Biochemist: The target is a bacterial protein of the nuclear transport factor 2 family. Its sequence is MKADIRELQQAFDHAELHADTNRLNALLADDFMSIGERGYLLDKRQWIDRHADFAYLSLTTTELDVRRYDRAAIVRCVQRSRATWRGEVMTLTVRLSQVWTELPDGWRLAGIQFSSLDPV

The starting nanobody, numbered sequentially, is QVQLQESGGGLVQPGGSLRLSCAASGDILGLSANGWYRQSPGKQRELVATILGFLGTKHVYSVKGRFTISRENAKNAWYLQMNSLKPEDTGVYYCHAARLGKPDSWGQGTQVTVSS

Backbone model:
């Protein structure tokens, strides 16, 4: 059965919204890396652990584009969110890309990169 | 571990401007957050502005529209531009840095006084 990358992306957003550590551990590749809009790098453990200080209150994904390349897929979208960092509420608007890859034990998110659409 | 030093505080008239600077002793690309807190007389220390590095950059301001945070990676420094200052902005301003899984780092504070 071929994986539905749109369903995987939705599962990732849901796990992020709820800070579901077990589900994130299952969705992320062991060598996952993120790139923040200012070049900040997080590995898998750091990405999951950031939810200790950071939580989404809401998360809306639009302009979803999925490109499949056999055992890989690139997802691009716009994402608007409300979030807290140490109790301070903020609104974020980003364009992002995700690289999903099929590994022996299933599809995993291997990387995510952000570019801000917010005014500076 | 990271040492922080503020500068740029002082006495200013209402409506005036000040620019605070924070110099870090090391590379700031590894900070999960860098920003400014303040403590006004009789109040708890509060967040003024921060840059979050791990999930797109965003400012969180308690003083909306008057203060702007910026960062110079090459100089290991960040800044708080404070415009349209009011007596309520009087207090000690601290630069602040966070790293995931590490204790926060704080500067020693710089006094800002807005008075006629």
């Amino acid at each position: 059965m071929k994986a539905d990358i749109r369903e995987l992306q939705q599962a990732f957003d849901h796990a992020e919204l709820h800070a579901d550590t077990n589900r994130l551990n299952a969705l992320l590749a062991d060598d996952f890396m993120s790139i923040g809009e200012r070049g900040y790098l997080l590995d898998k453990r750091q990405w999951i652990d950031r939810h200790a200080d950071f939580a989404y209150l809401s998360l809306t994904t639009t302009e979803l584009d999925v490109r499949r390349y056999d055992r890989a897929a690139i997802v691009r979208c716009v994402q608007r969110s409300r979030a807290t960092w140490r109790g301070e509420v903020m609104t974020l608007t980003v364009r992002l890309s995700q690289v999903w890859t099929e590994l022996p034990d299933g599809w995993r998110l291997a990387g995510i990169q952000f570019s801000s659409l917010d005014p500076v | 571990q990271v040492q922080l030093q503020e500068s740029g505080g002082g006495l200013v008239q209402p409506g005036g401007s000040l620019r605070l600077s924070c110099a870090a002793s090391g590379d700031i690309l590894g900070l999960s957050a860098n920003g400014w807190y303040r403590q006004s007389p009789g109040k708890q220390r509060e967040l003024v502005a921060t840059i979050l590095g791990f999930l797109g950059t965003k400012h969180v301001y308690s003083v909306k529209g008057r203060f702007t945070i910026s960062r110079e990676n090459a100089k290991n420094a960040w800044y708080l531009q404070m415009n349209s200052l009011k007596p309520e902005d009087t207090g000690v301003y601290y630069c602040h840095a966070a790293r995931l899984g590490k204790p926060d780092s704080w500067g020693q504070g710089t006094q800002v006084t807005v008075s006629s």

Where does it sit?

Structural biologist: Across target strands, loops and a helical stretch, where hydrophobic side chains mix with charged ones. All structures and binding outcomes here come from computation, not experiment.

Biochemist: After G30Y, L55I and G56L, how well does the nanobody bind?

Structural biologist: Probably better, making this the running best. In CDR1, Tyr30 gains a backbone hydrogen bond to target Tyr40. In CDR2, Ile55 pairs backbones with target Glu37 and meets Phe114, while Leu56 covers target Leu92, Val94 and Ser116, beyond glycine's reach. Added hydrophobic burial may help, but no single mutation can be credited.

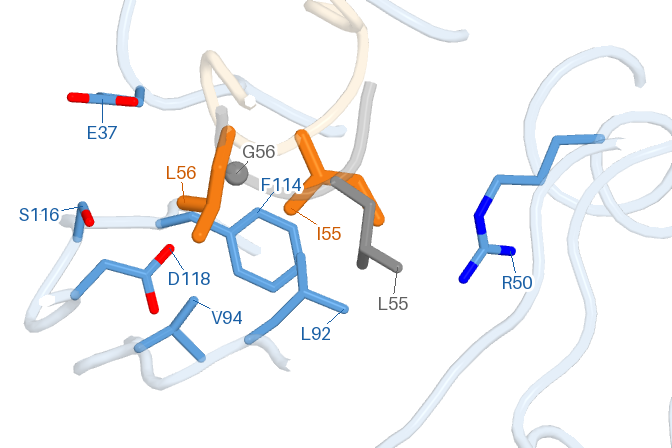
L55I and G56L near target Glu37, Leu92 and Phe114, with old side chains gray, new ones orange and target residues blue. The close-ups each come from a single predicted structure, whose polar contacts are dashed; the text follows the consensus of the predictions, so the two can differ.

Biochemist: Is it true that T57R would leave binding unaffected?

Structural biologist: No, predicted binding drops. Arg57 forms a salt bridge with target Asp118, but binder Lys58 loses its own, and the backbone bonds to target Glu37 disappear. That looks like a poor trade, and Thr57 stays.

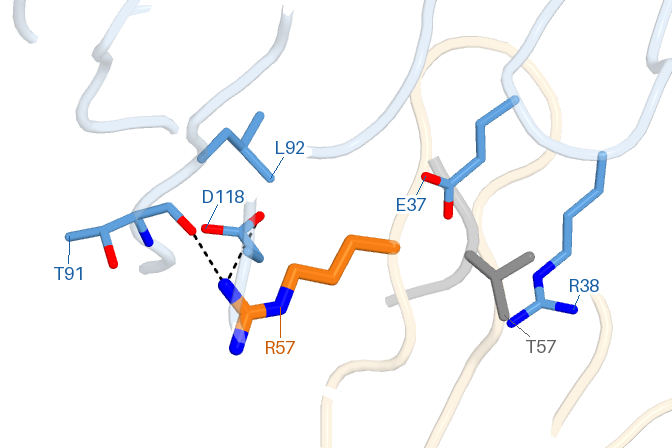
T57R near target Glu37, Thr91 and Asp118.

Biochemist: Are S32N, T57S and K58R together harmful or helpful?

Structural biologist: Harmful, in the prediction, so they are dropped. Binder positions 32 and 57 lose backbone bonds to target Tyr40 and Glu37. Arg58 pairs with target Glu37, abandoning lysine's contacts with Met90, Thr91 and Asp118. Keeping a charge need not keep its partner.

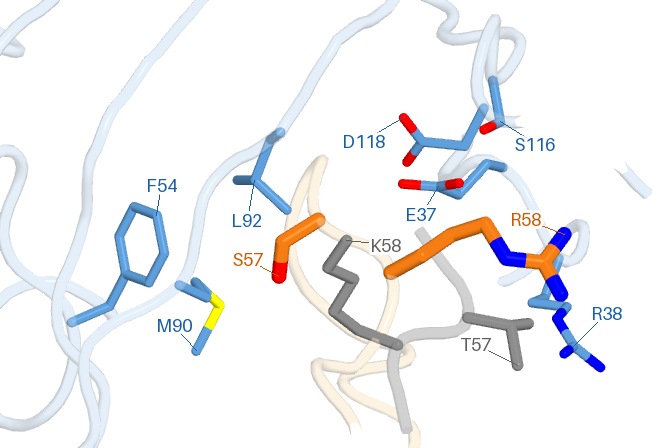
K58R and T57S near target Glu37, Met90 and Asp118.

Biochemist: Would L31A, L52N and G53D disrupt binding?

Structural biologist: Yes, severe disruption is predicted, and the running best stands. No reliable pose emerges, so the new contacts are unknown. Binder Leu52 normally lies against target Trp85 and Met90, which may suit polar asparagine poorly.

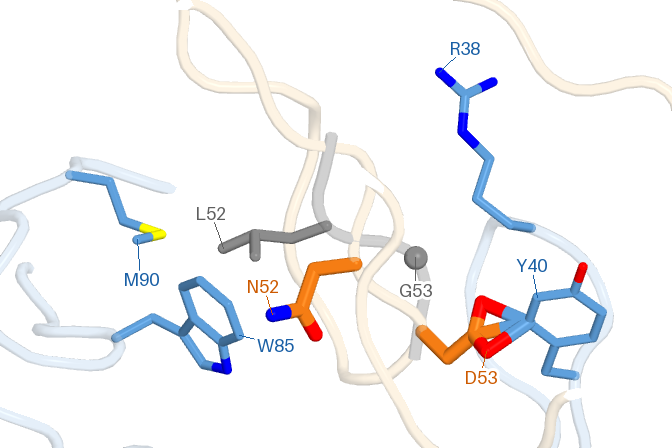
G53D and L52N with target Tyr40, Trp85 and Met90.

Biochemist: After L31H, I55L and L100D, how well does it bind?

Structural biologist: Probably less well, so none is kept. Leu55 retains the backbone bond to target Glu37, while His31 makes no lasting contact. In CDR3, Asp100 gives up leucine's packing against target Leu42 and Gln46 and approaches target Asp53, where like charges may repel.

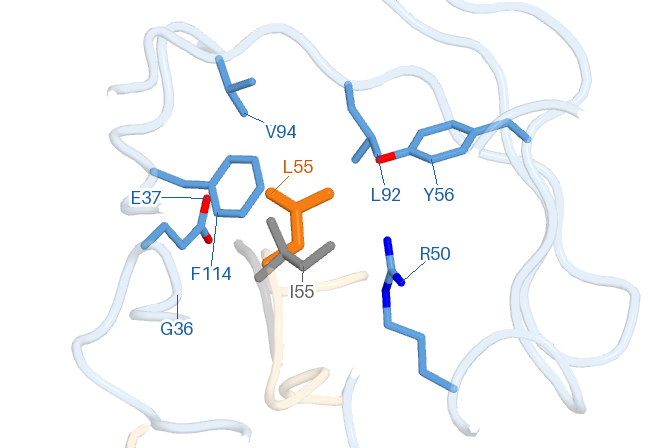
I55L near target Glu37, Leu92 and Phe114.

Biochemist: Is it true that A98H would leave binding unaffected?

Structural biologist: No, predicted binding rises sharply, and this candidate becomes the running best. His98 in CDR3 only grazes target Asp53 and Arg86, much as alanine grazes Arg86. However, nanobody framework residues gain contacts: Tyr37 hydrogen-bonds to target Arg86, and Leu47 meets target Trp85. The benefit may be indirect.

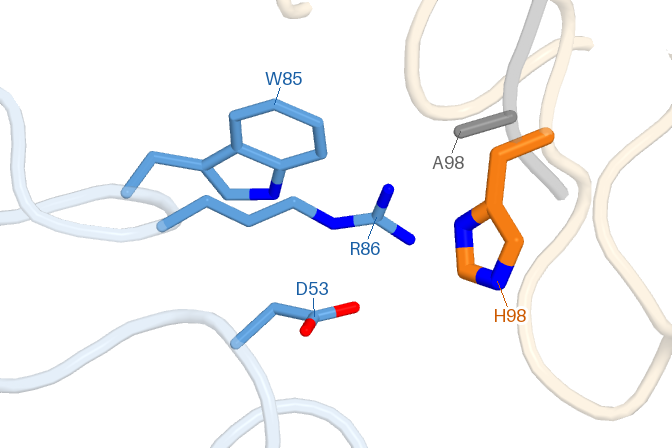
A98H near target Asp53, Trp85 and Arg86.

Biochemist: Is T50I harmful or helpful to the complex?

Structural biologist: Very harmful, by prediction, so Thr50 stays. Either side chain rests on target Trp85, but with isoleucine both new framework contacts vanish, and binder Phe54 leaves target Tyr40. The extra bulk may shift the nanobody.

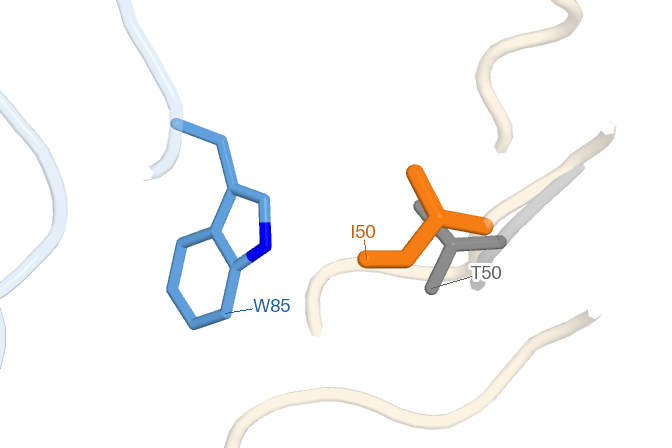
T50I beside target Trp85, with the old binder laid onto the new pose.

Biochemist: Would F54Y disrupt binding?

Structural biologist: Yes, modelled binding weakens, so phenylalanine remains. Its ring sits among target Tyr40, Arg50, Trp85 and the target's own Phe54. Tyrosine gains target Leu42 but loses Arg50 and Trp85, suggesting that accommodating the hydroxyl moves the ring.

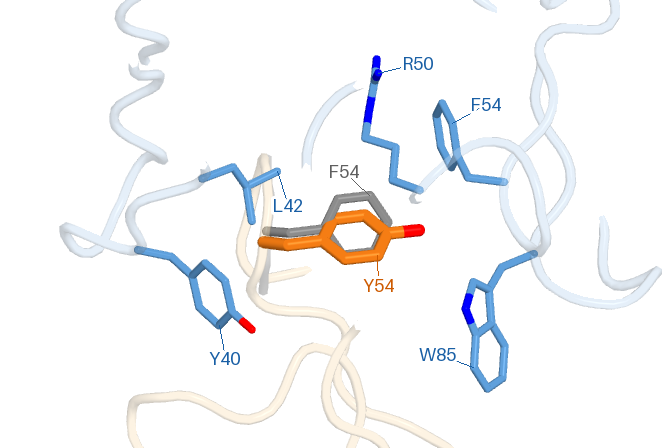
F54Y among target Tyr40, Arg50, Phe54 and Trp85.

Biochemist: After G53R and F54I, how well does it bind?

Structural biologist: Probably far less well, and both are discarded. Arg53 leans on target Tyr40, which glycine hardly reaches, but Ile54 loses target Tyr40 and Trp85. A branched side chain may not span this pocket as a ring does.

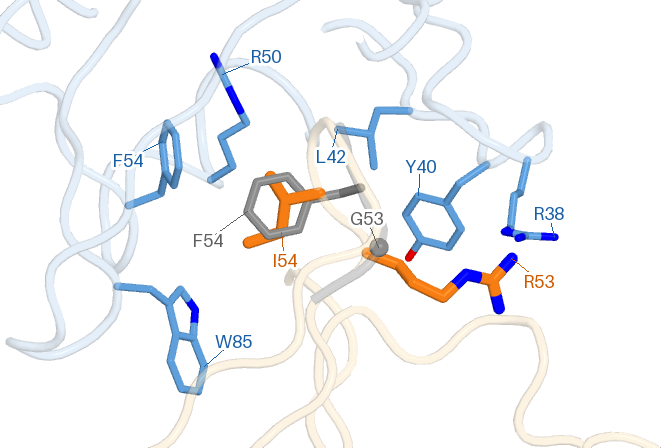
F54I and G53R near target Tyr40, Arg50 and Trp85.

Biochemist: Is it true that Y30N with L100W would leave binding unaffected?

Structural biologist: No, binding is expected to drop, so neither carries forward. Asn30 preserves the backbone bond to target Tyr40. Trp100 extends to target Asp53 and Trp85, but binder Leu47 and Thr50 lose that same tryptophan. The large ring may displace useful packing.

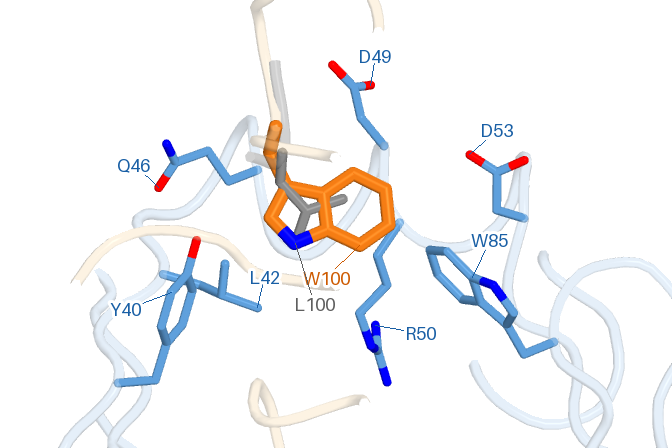
L100W near target Leu42, Asp53 and Trp85.

Biochemist: Are L29R, Y30F and F54N harmful or helpful?

Structural biologist: Predicted to be very harmful, leaving the running best unchanged. The candidate cannot be placed with confidence. Removing the binder's Phe54 ring from its aromatic neighbours is a plausible cause, though the CDR1 mutations may contribute.

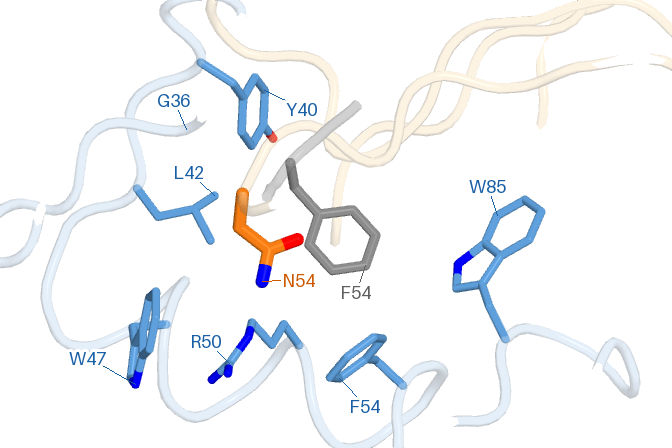
F54N with target Tyr40, Phe54 and Trp85.

Biochemist: Would G53N, L56D and L100Y disrupt binding?

Structural biologist: Yes, computed binding falls steeply, and all are dropped. Asn53 and Tyr100 add packing, but Asp56 loses leucine's hold on target Leu92, Val94 and Ser116 and sits beside negatively charged target Glu37. Repulsion may explain why binder Ile55 and Thr57 lose their backbone bonds there.

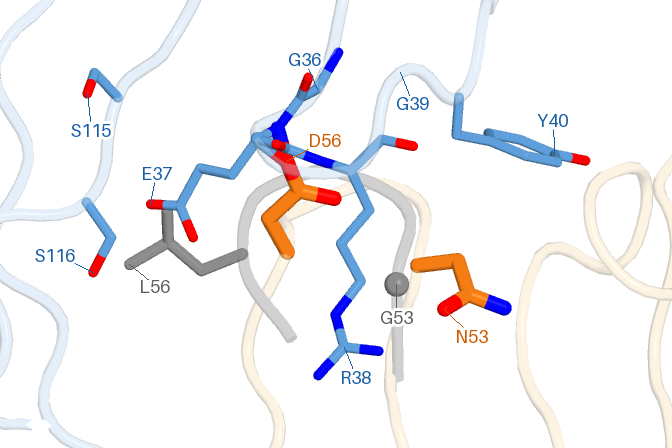
L56D and G53N near target Glu37, Tyr40 and Ser116.

Biochemist: After H98N and L100I, how well does it bind?

Structural biologist: Probably better, giving a new running best. Asn98 only brushes target Arg86. Ile100 keeps leucine's contacts with target Leu42, Gln46 and Arg50 and adds Asp49. Its branching may fit the helix better, although neither mutation is tried alone.

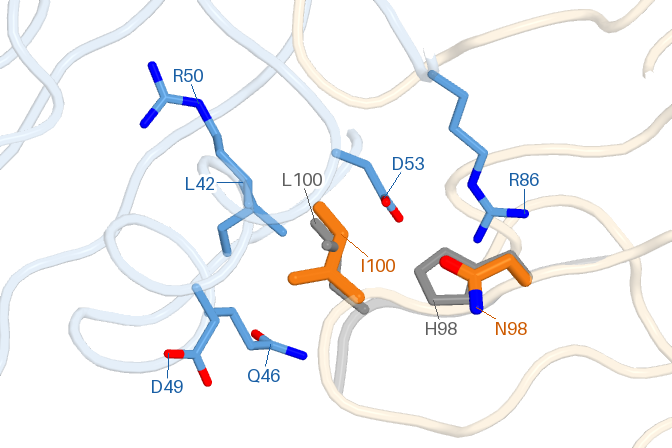
L100I and H98N near target Leu42, Asp49 and Arg86.

Biochemist: Is it true that L31V with R99Y would leave binding unaffected?

Structural biologist: No, predicted binding falls, so neither is kept. Both positions have little target contact before or after, yet binder Tyr30 and Ser32 lose their backbone bonds to target Tyr40. The original residues may support the loops' shape.

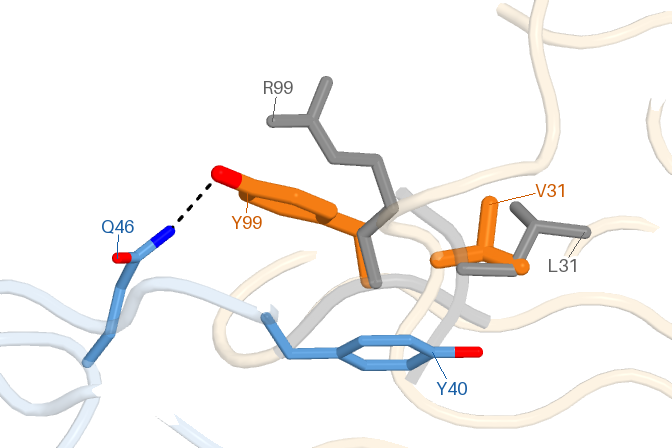
R99Y and L31V with target Tyr40 and Gln46.

Biochemist: Is F54L harmful or helpful?

Structural biologist: Very harmful in the model, so phenylalanine stays. Leu54 merely skims target Gly36 and Tyr40, losing the ring's packing. Since this mutation comes alone, it suggests that hydrophobicity is not enough here.

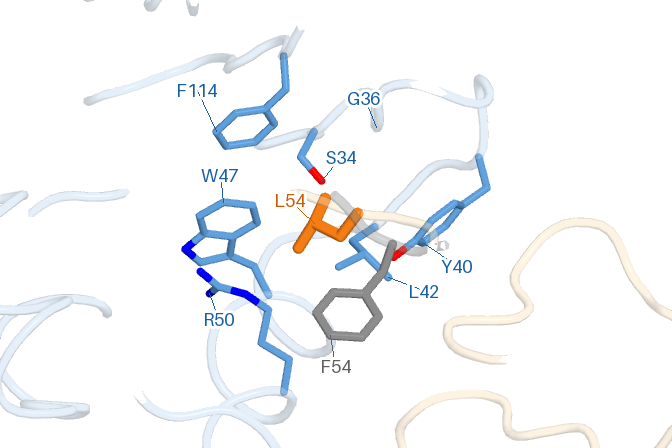
F54L near target Gly36, Tyr40 and Arg50.

Biochemist: Would L31P, L52S and G53A disrupt binding?

Structural biologist: Yes, a large loss is predicted, and they are set aside. There is no dependable pose to explain it. Serine may be too small and polar to replace Leu52 against target Trp85 and Met90, or the other mutations may strain the loops.

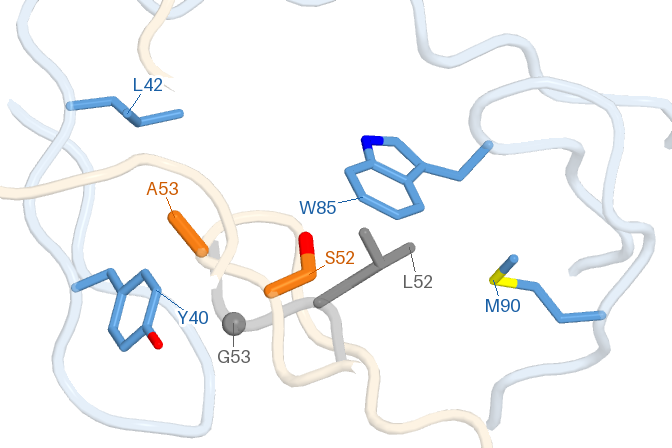
L52S and G53A with target Tyr40, Trp85 and Met90.

Biochemist: Which candidate is best overall?

Structural biologist: The one carrying G30Y, L55I, G56L, A98N and L100I, predicted to bind far better than the start, with a confidently modelled interface. Its sequence is QVQLQESGGGLVQPGGSLRLSCAASGDILYLSANGWYRQSPGKQRELVATILGFILTKHVYSVKGRFTISRENAKNAWYLQMNSLKPEDTGVYYCHANRIGKPDSWGQGTQVTVSS

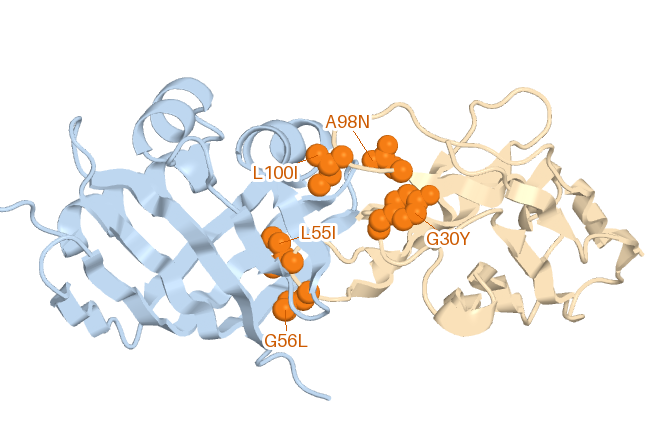
The final complex, with the target pale blue, the binder pale orange and side chains that differ from the start as orange spheres.

Biochemist: What does this target want from a binder?

Structural biologist: The predictions favor a hydrophobic CDR2: Phe54 in the target's aromatic pocket, Leu52 and compact Thr50 against target Trp85, and aliphatic Ile55 and Leu56 around target Leu92. In CDR3, they favor medium-sized, nonpolar Ile100 against the helix, and histidine or asparagine at 98.

Around that core, they favor backbone bonds to target Tyr40 and Glu37, binder Lys58 paired with target Asp118, and binder Tyr37 and Asp104 engaging target Arg86. They argue against replacing binder Phe54, or introducing isoleucine at 50 or arginine at 57. Acidic residues at binder 56 or 100 and changes to Leu31, Leu52 or Gly53 also look unfavorable, though that evidence comes only from combined mutations.